The target is an Asp23/Gls24 family envelope stress response protein from Mycobacterium, possibly a single domain of it.

Target sequence: MTDKGPGGEDEKFSRGSTVVHDRVAQRLAVQAALETEHVCPHSSGLDKITGKALPHAQLTVRGNRVRGDVKVAVQWPAPAVQVARNVQRNVVRALSGLAGFDVDDVDVTVAHVSRVSSRRVQ

Starting nanobody, numbered sequentially: EVQLLESGGGLVQPGGSLRLSCAASGRLSIFKIIAWFRQAPGKERELVSEILGRRYIYYADSVKGRFTISRDNSKNTLYLQMNSLKPEDTAVYYCNATRVIDGRPYPYWGQGTLVTVSS

Predicted complex (target, then binder):
Amino acid sequence: MTDKGPGGEDEKFSRGSTVVHDRVAQRLAVQAALETEHVCPHSSGLDKITGKALPHAQLTVRGNRVRGDVKVAVQWPAPAVQVARNVQRNVVRALSGLAGFDVDDVDVTVAHVSRVSSRRVQ
Amino acid sequence: EVQLLESGGGLVQPGGSLRLSCAASGRLSIFKIIAWFRQAPGKERELVSEILGRRYIYYADSVKGRFTISRDNSKNTLYLQMNSLKPEDTAVYYCNATRVIDGRPYPYWGQGTLVTVSS
């Protein structure tokens, strides 16, 4: 449950600081997502140009509170729902336990499933 | 300085239940992660369950559906309800909590409580 306590300090956050914190949170989330079993990097030619390579994190930091989404690619065969849950755990753990953010919402979506025959990591 | 003290361990038959408690000497709400770990004889310590922040709860696959983590901030206590216990759940169970001060994580551990599941 999101707490309604003394979270008012996030409204006083400077515009320049907000951009820096957003990038830090996003980079940490991408790293945590990549460390998750069955998650793989993915990009196509257009994705490289548009910056939509996976994992992709769109996170906003206001005060100490973080919200947004993370999109990942998974290596088939994998249970996509379970992988998304594991990514969420790793991302929230990194944001909370390493960086000290208060995580409001982090939604994880499996945006791509790689079906290329893989090495034995089952 | 916060201290964590586990209780509620003991001997129980397979299929039985136990409820572990971890009392904190200060406010439990200051921790970004609160968790239960266990260590069986001859094995490495493993995560059983954790609460990340206020609302994200995760369980090890081996305990899903049988164990429930919860906390009561008014009593500064973390709980682990263990149902349908199996001999492989035999272990010392540890309470663990992490706070972040000035961007640095500080973990705290209890001393453990023994759970034995045996006929």

All structures and effects on binding come from computer prediction, not measurement.

## Trial 1

What does G53S + T98I do to the starting nanobody? Predicted binding is improved, and this becomes the template. In CDR2, Gly53 has no steady contact, whereas Ser53 packs against target Val103 and hydrogen-bonds to its backbone. CDR3 position 98 only grazes target Gly97 either way. Serine is the likelier contributor, though neither substitution is tested alone.

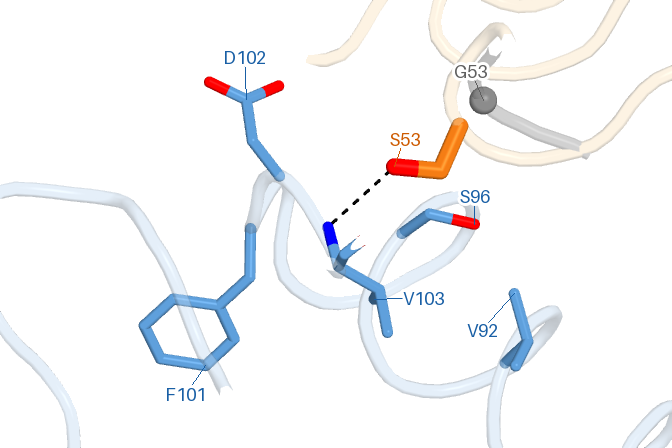
G53S beside target Ser96, Asp102 and Val103, with the old side chain gray, the new orange and the target blue. These views use one predicted model apiece and draw its polar contacts as dashes; the description keeps to bonds found in a majority of the models.

## Trial 2

How does K32R + L52I + S53D fare? It is far less likely to bind, by the model, and the template stays. In the template, CDR1 Lys32 forms a salt bridge with target Asp102, and Leu52 rests on target Val92 and Arg93. The variant has no reliable pose. Asp53 might repel the target's Asp102, but the cause cannot be isolated.

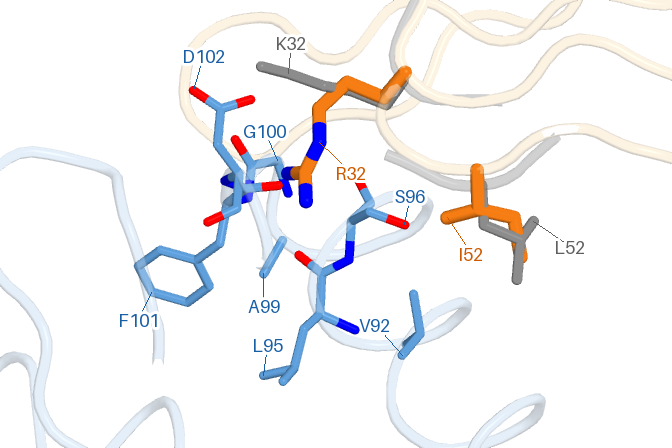
K32R + L52I laid onto the template's pose, near target Val92, Ser96 and Asp102.

## Trial 3

What follows from L52M + Y56L in CDR2? Predicted affinity is much lower, so both are dropped. Tyr56 lies against target Gln88, Val92 and Val103 and hydrogen-bonds to the backbone of target Asp104 and Val106. Leucine lacks its ring and hydroxyl, which may explain the uncertain placement, although Met52 could contribute.

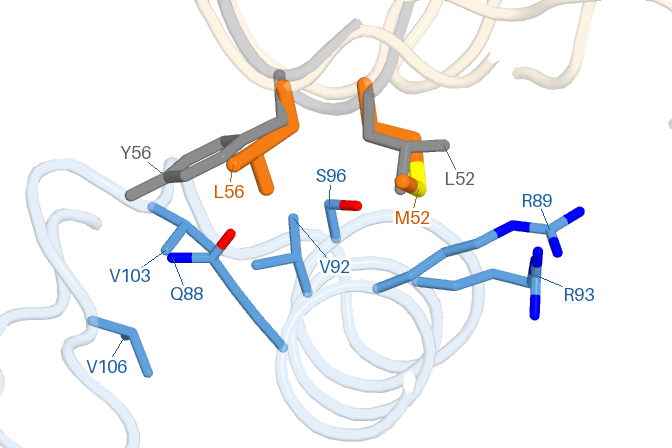
L52M + Y56L laid onto the template's pose, near target Gln88, Val92, Val103 and Val106.

## Trial 4

Where does I33V + Y58F lead? The pair is predicted to stabilize the complex and gives the new template. In CDR2, Phe58 gives up tyrosine's hydrogen bonds to target Gln88 and Arg89 and its contact with Arg85, packing instead on Gln88 and Arg89. In CDR1, Val33 only brushes target Arg93 and Gly97, where isoleucine packed. The contacts do not explain the gain.

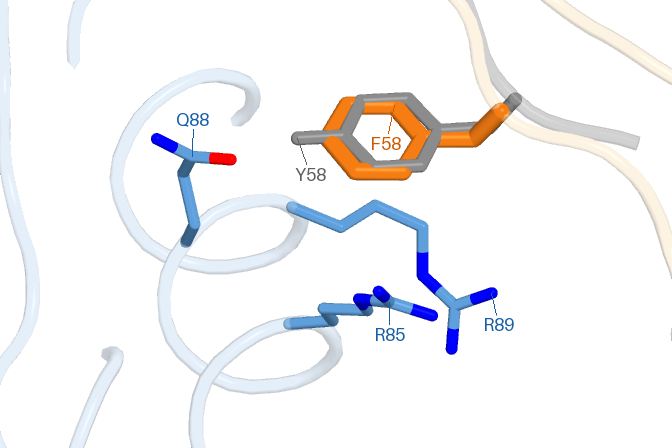
Y58F beside target Arg85, Gln88 and Arg89.

## Trial 5

What is the effect of I34L + L52I + R104I? Predicted affinity is higher, and all three enter the template. Ile52 keeps leucine's contacts with target Val92 and Arg93 but leaves Arg89, while binder Phe58 now reaches Val92. Binder Arg54 loses a salt bridge to target Asp102, and binder Val100 stops packing on target Gly97. Binder positions 34 and 104 make no steady contact. A better fit around target Val92 is plausible, but unproven.

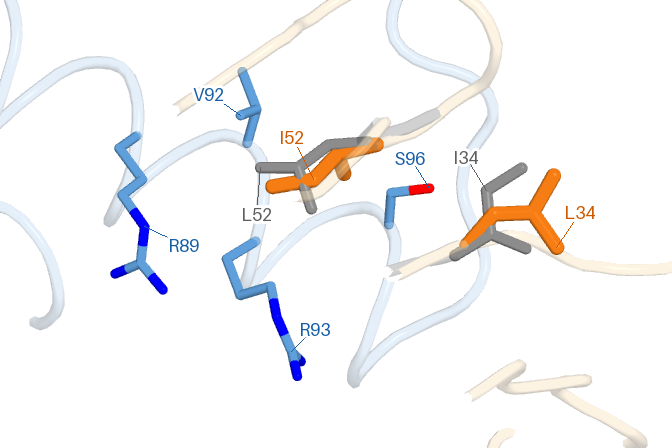
I34L + L52I, with target Arg89, Val92, Arg93 and Ser96.

## Trial 6

What happens with R55H + D102G? Predicted binding is essentially unchanged, and the template stays. In CDR2, His55 loses arginine's salt bridge to target Asp105, keeps its contacts with Asp104 and adds a hydrogen bond to the Val103 backbone. Binder position 102 has no steady contact. The salt bridge seems replaceable, perhaps offset by the new bond.

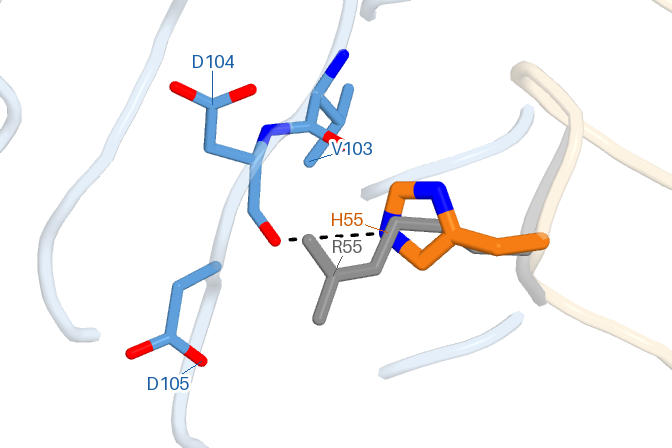
R55H beside target Val103, Asp104 and Asp105.

## Trial 7

How does the CDR2 pair S53D + R54G compare? It is predicted to destabilize the complex greatly and is discarded. Asp53 keeps the backbone bond to target Val103 and packs on Ser96 and Asp102, bringing like charges together. Repulsion is a likely cost. Binder position 54 makes no steady contact, but removing arginine could worsen the charge balance or loosen the loop.

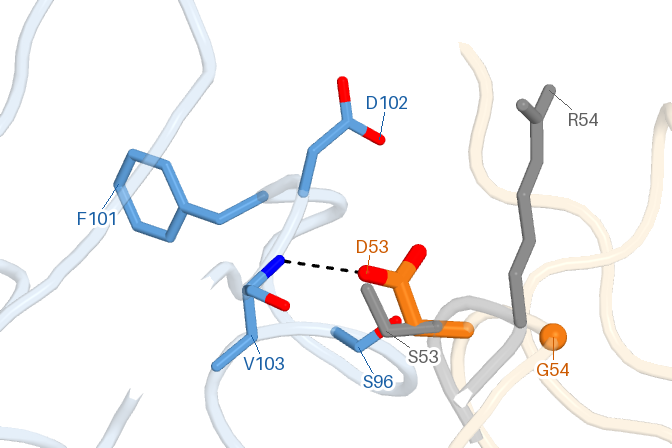
S53D + R54G beside target Ser96, Asp102 and Val103.

## Trial 8

What comes of K32G + Y56S + P105L? Predicted binding is sharply reduced, and the template stands. No dependable pose emerges. Gly32 cannot supply lysine's salt bridge or its packing on target Ser96 and Gly100, and Ser56 is much shorter than tyrosine. Either loss could matter, as could replacing CDR3 Pro105, which skims target Gly97 and Leu98.

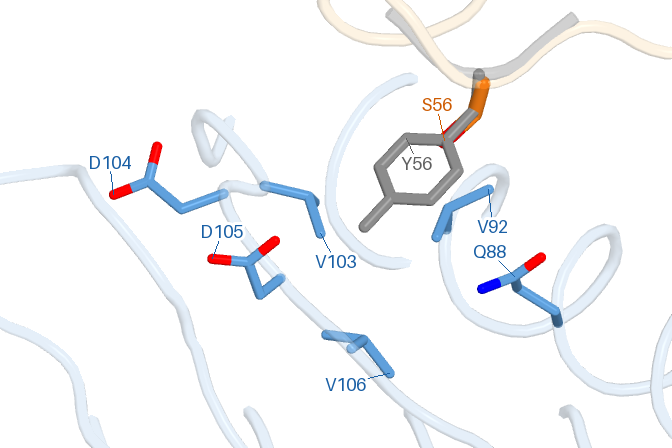
Y56S laid onto the template's pose, near target Gln88, Val92, Val103 and Val106.

## Trial 9

What does D102G + P107N do in CDR3? Predicted affinity is about the same, and neither is kept. These binder positions have no steady target contact before or after, which probably explains their tolerance.

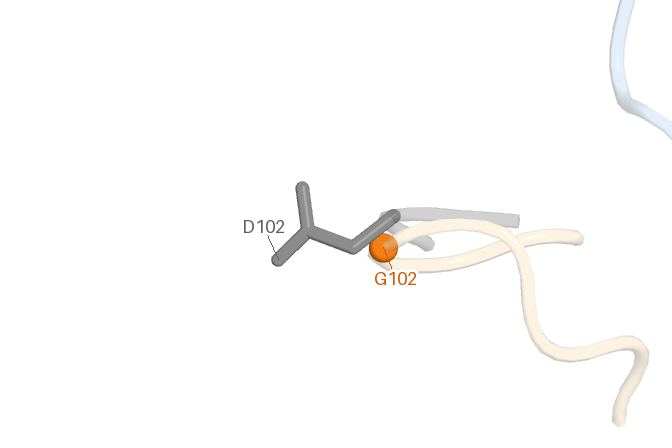
D102G, with no target residue close enough to draw.

## Trial 10

How does S53A + F58G turn out? By the model, it is much less likely to bind, leaving the template in place. Alanine lacks serine's hydroxyl, and glycine removes the ring covering target Arg89 and Val92. No confident placement results. Since earlier designs bound in the model with Gly53, the missing ring may matter more.

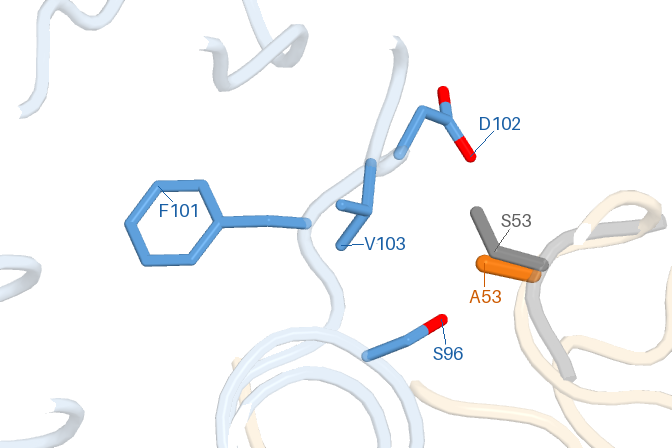
S53A laid onto the template's pose, near target Ser96, Asp102 and Val103.

## Trial 11

And S53V + F58Q at the same positions? Predicted affinity falls steeply, so the pair is rejected. Valine puts a branched, nonpolar group where serine bonds to the target Val103 backbone, and glutamine offers target Val92 a polar group instead of a ring. Either might be responsible, but the pose is too uncertain to tell.

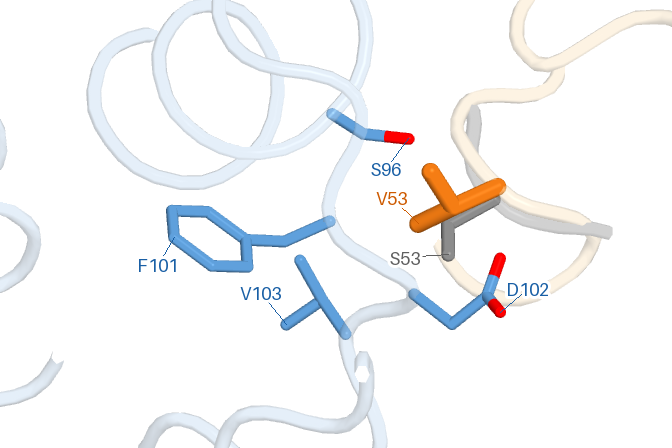
S53V laid onto the template's pose, near target Ser96, Asp102 and Val103.

## Trial 12

What results from V33I + S53Y + Y56K? Predicted binding is greatly reduced, and the template remains. The model cannot place this variant confidently. Ile33 restores a residue already accommodated, so suspicion falls on Tyr53, which may crowd the target loop, and Lys56, which brings charge to target Val92 and Val103.

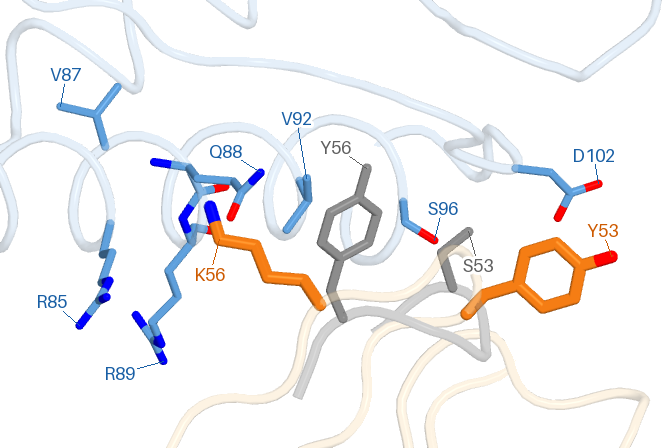
S53Y + Y56K laid onto the template's pose, near target Gln88, Val92, Ser96 and Asp102.

## Trial 13

What does F58Y + P105R bring? Predicted affinity is lower, and neither is adopted. Tyr58 regains a hydrogen bond to target Gln88 and keeps Arg89 but loses Val92. Arg105 goes beyond proline's light touch, bonding to the target Gly97 backbone and packing on Leu98. Lost nonpolar packing or lost proline rigidity may outweigh the added bonds.

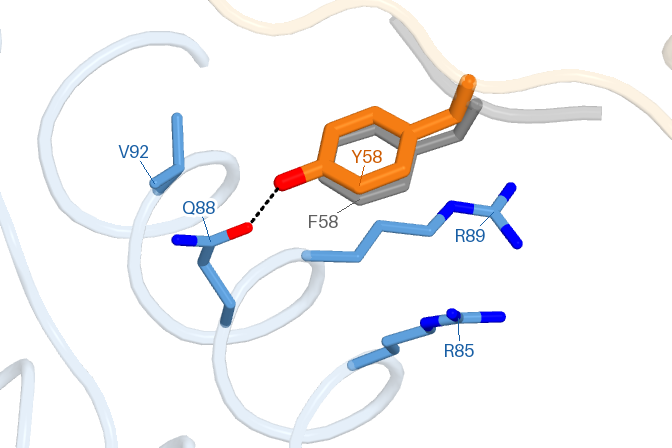
F58Y beside target Arg85, Gln88, Arg89 and Val92.

## Trial 14

How does CDR3 respond to I98T + V100A + P105I? The set is predicted to destabilize the complex severely and is not retained. Ala100 only grazes target Gly100, where valine packed, and Thr98 loses a faint contact with target Arg93. Ile105 packs on target Leu98, and binder Ser53 gains a hydrogen bond to target Ser96. Smaller side chains or an altered loop shape could explain the drop.

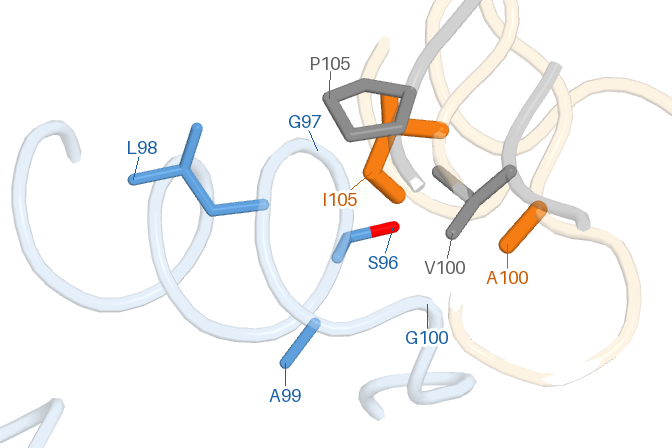
V100A + P105I beside target Gly97, Leu98 and Gly100.

## Trial 15

What about V33L + P105I? This variant is far less likely to bind, by the model, and the template holds. Leu33 packs on target Arg93, Ile105 packs on target Leu98, and the binder's Lys32 backbone gains a hydrogen bond to target Ser96. These added contacts do not explain the result. Proline may help shape CDR3, though its replacement is never tested alone.

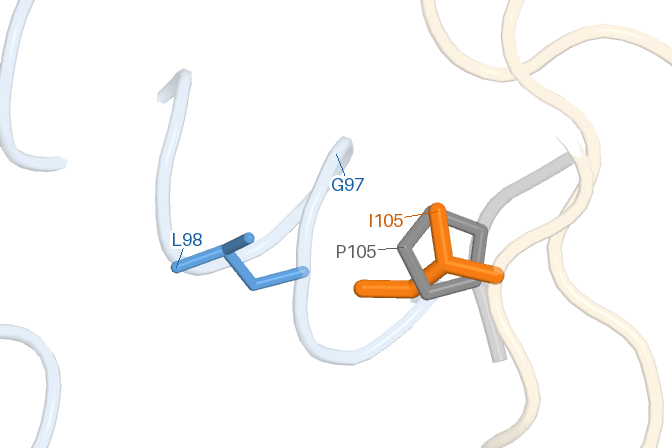
P105I beside target Gly97 and Leu98.

## The resulting design

The best design is the template from trial 5, carrying I33V + I34L + L52I + G53S + Y58F + T98I + R104I. Its predicted binding is greatly improved over the start, with a moderately confident interface.

Final sequence: EVQLLESGGGLVQPGGSLRLSCAASGRLSIFKVLAWFRQAPGKERELVSEIISRRYIFYADSVKGRFTISRDNSKNTLYLQMNSLKPEDTAVYYCNAIRVIDGIPYPYWGQGTLVTVSS

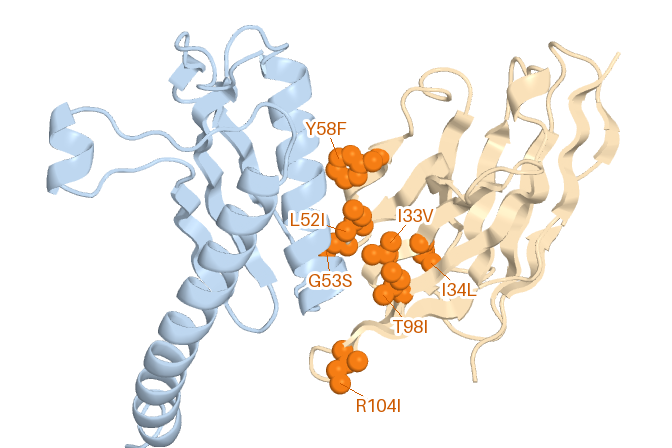
The final complex, with the target pale blue, the binder pale orange and side chains that differ from the start as orange spheres.

## What the predictions favor

CDR2 carries most of the modelled interface. Against the target helix, the predictions favor nonpolar Ile52 and aromatic Phe58 around target Val92, with binder Glu50 pairing with target Arg89 and Arg93. Along the following loop and strand, they favor small, polar Ser53 and a tyrosine at 56 that combines packing with backbone hydrogen bonds. Binder position 55 accepts arginine or histidine. Outside CDR2, binder Lys32 complements target Asp102, and binder Val100 covers target Gly100.

Binder positions 102 and 107 appear tolerant. The predictions argue against an acidic or bulky residue at binder position 53, losing the rings at 56 or 58, and replacing Pro105, although each warning rests on combined substitutions.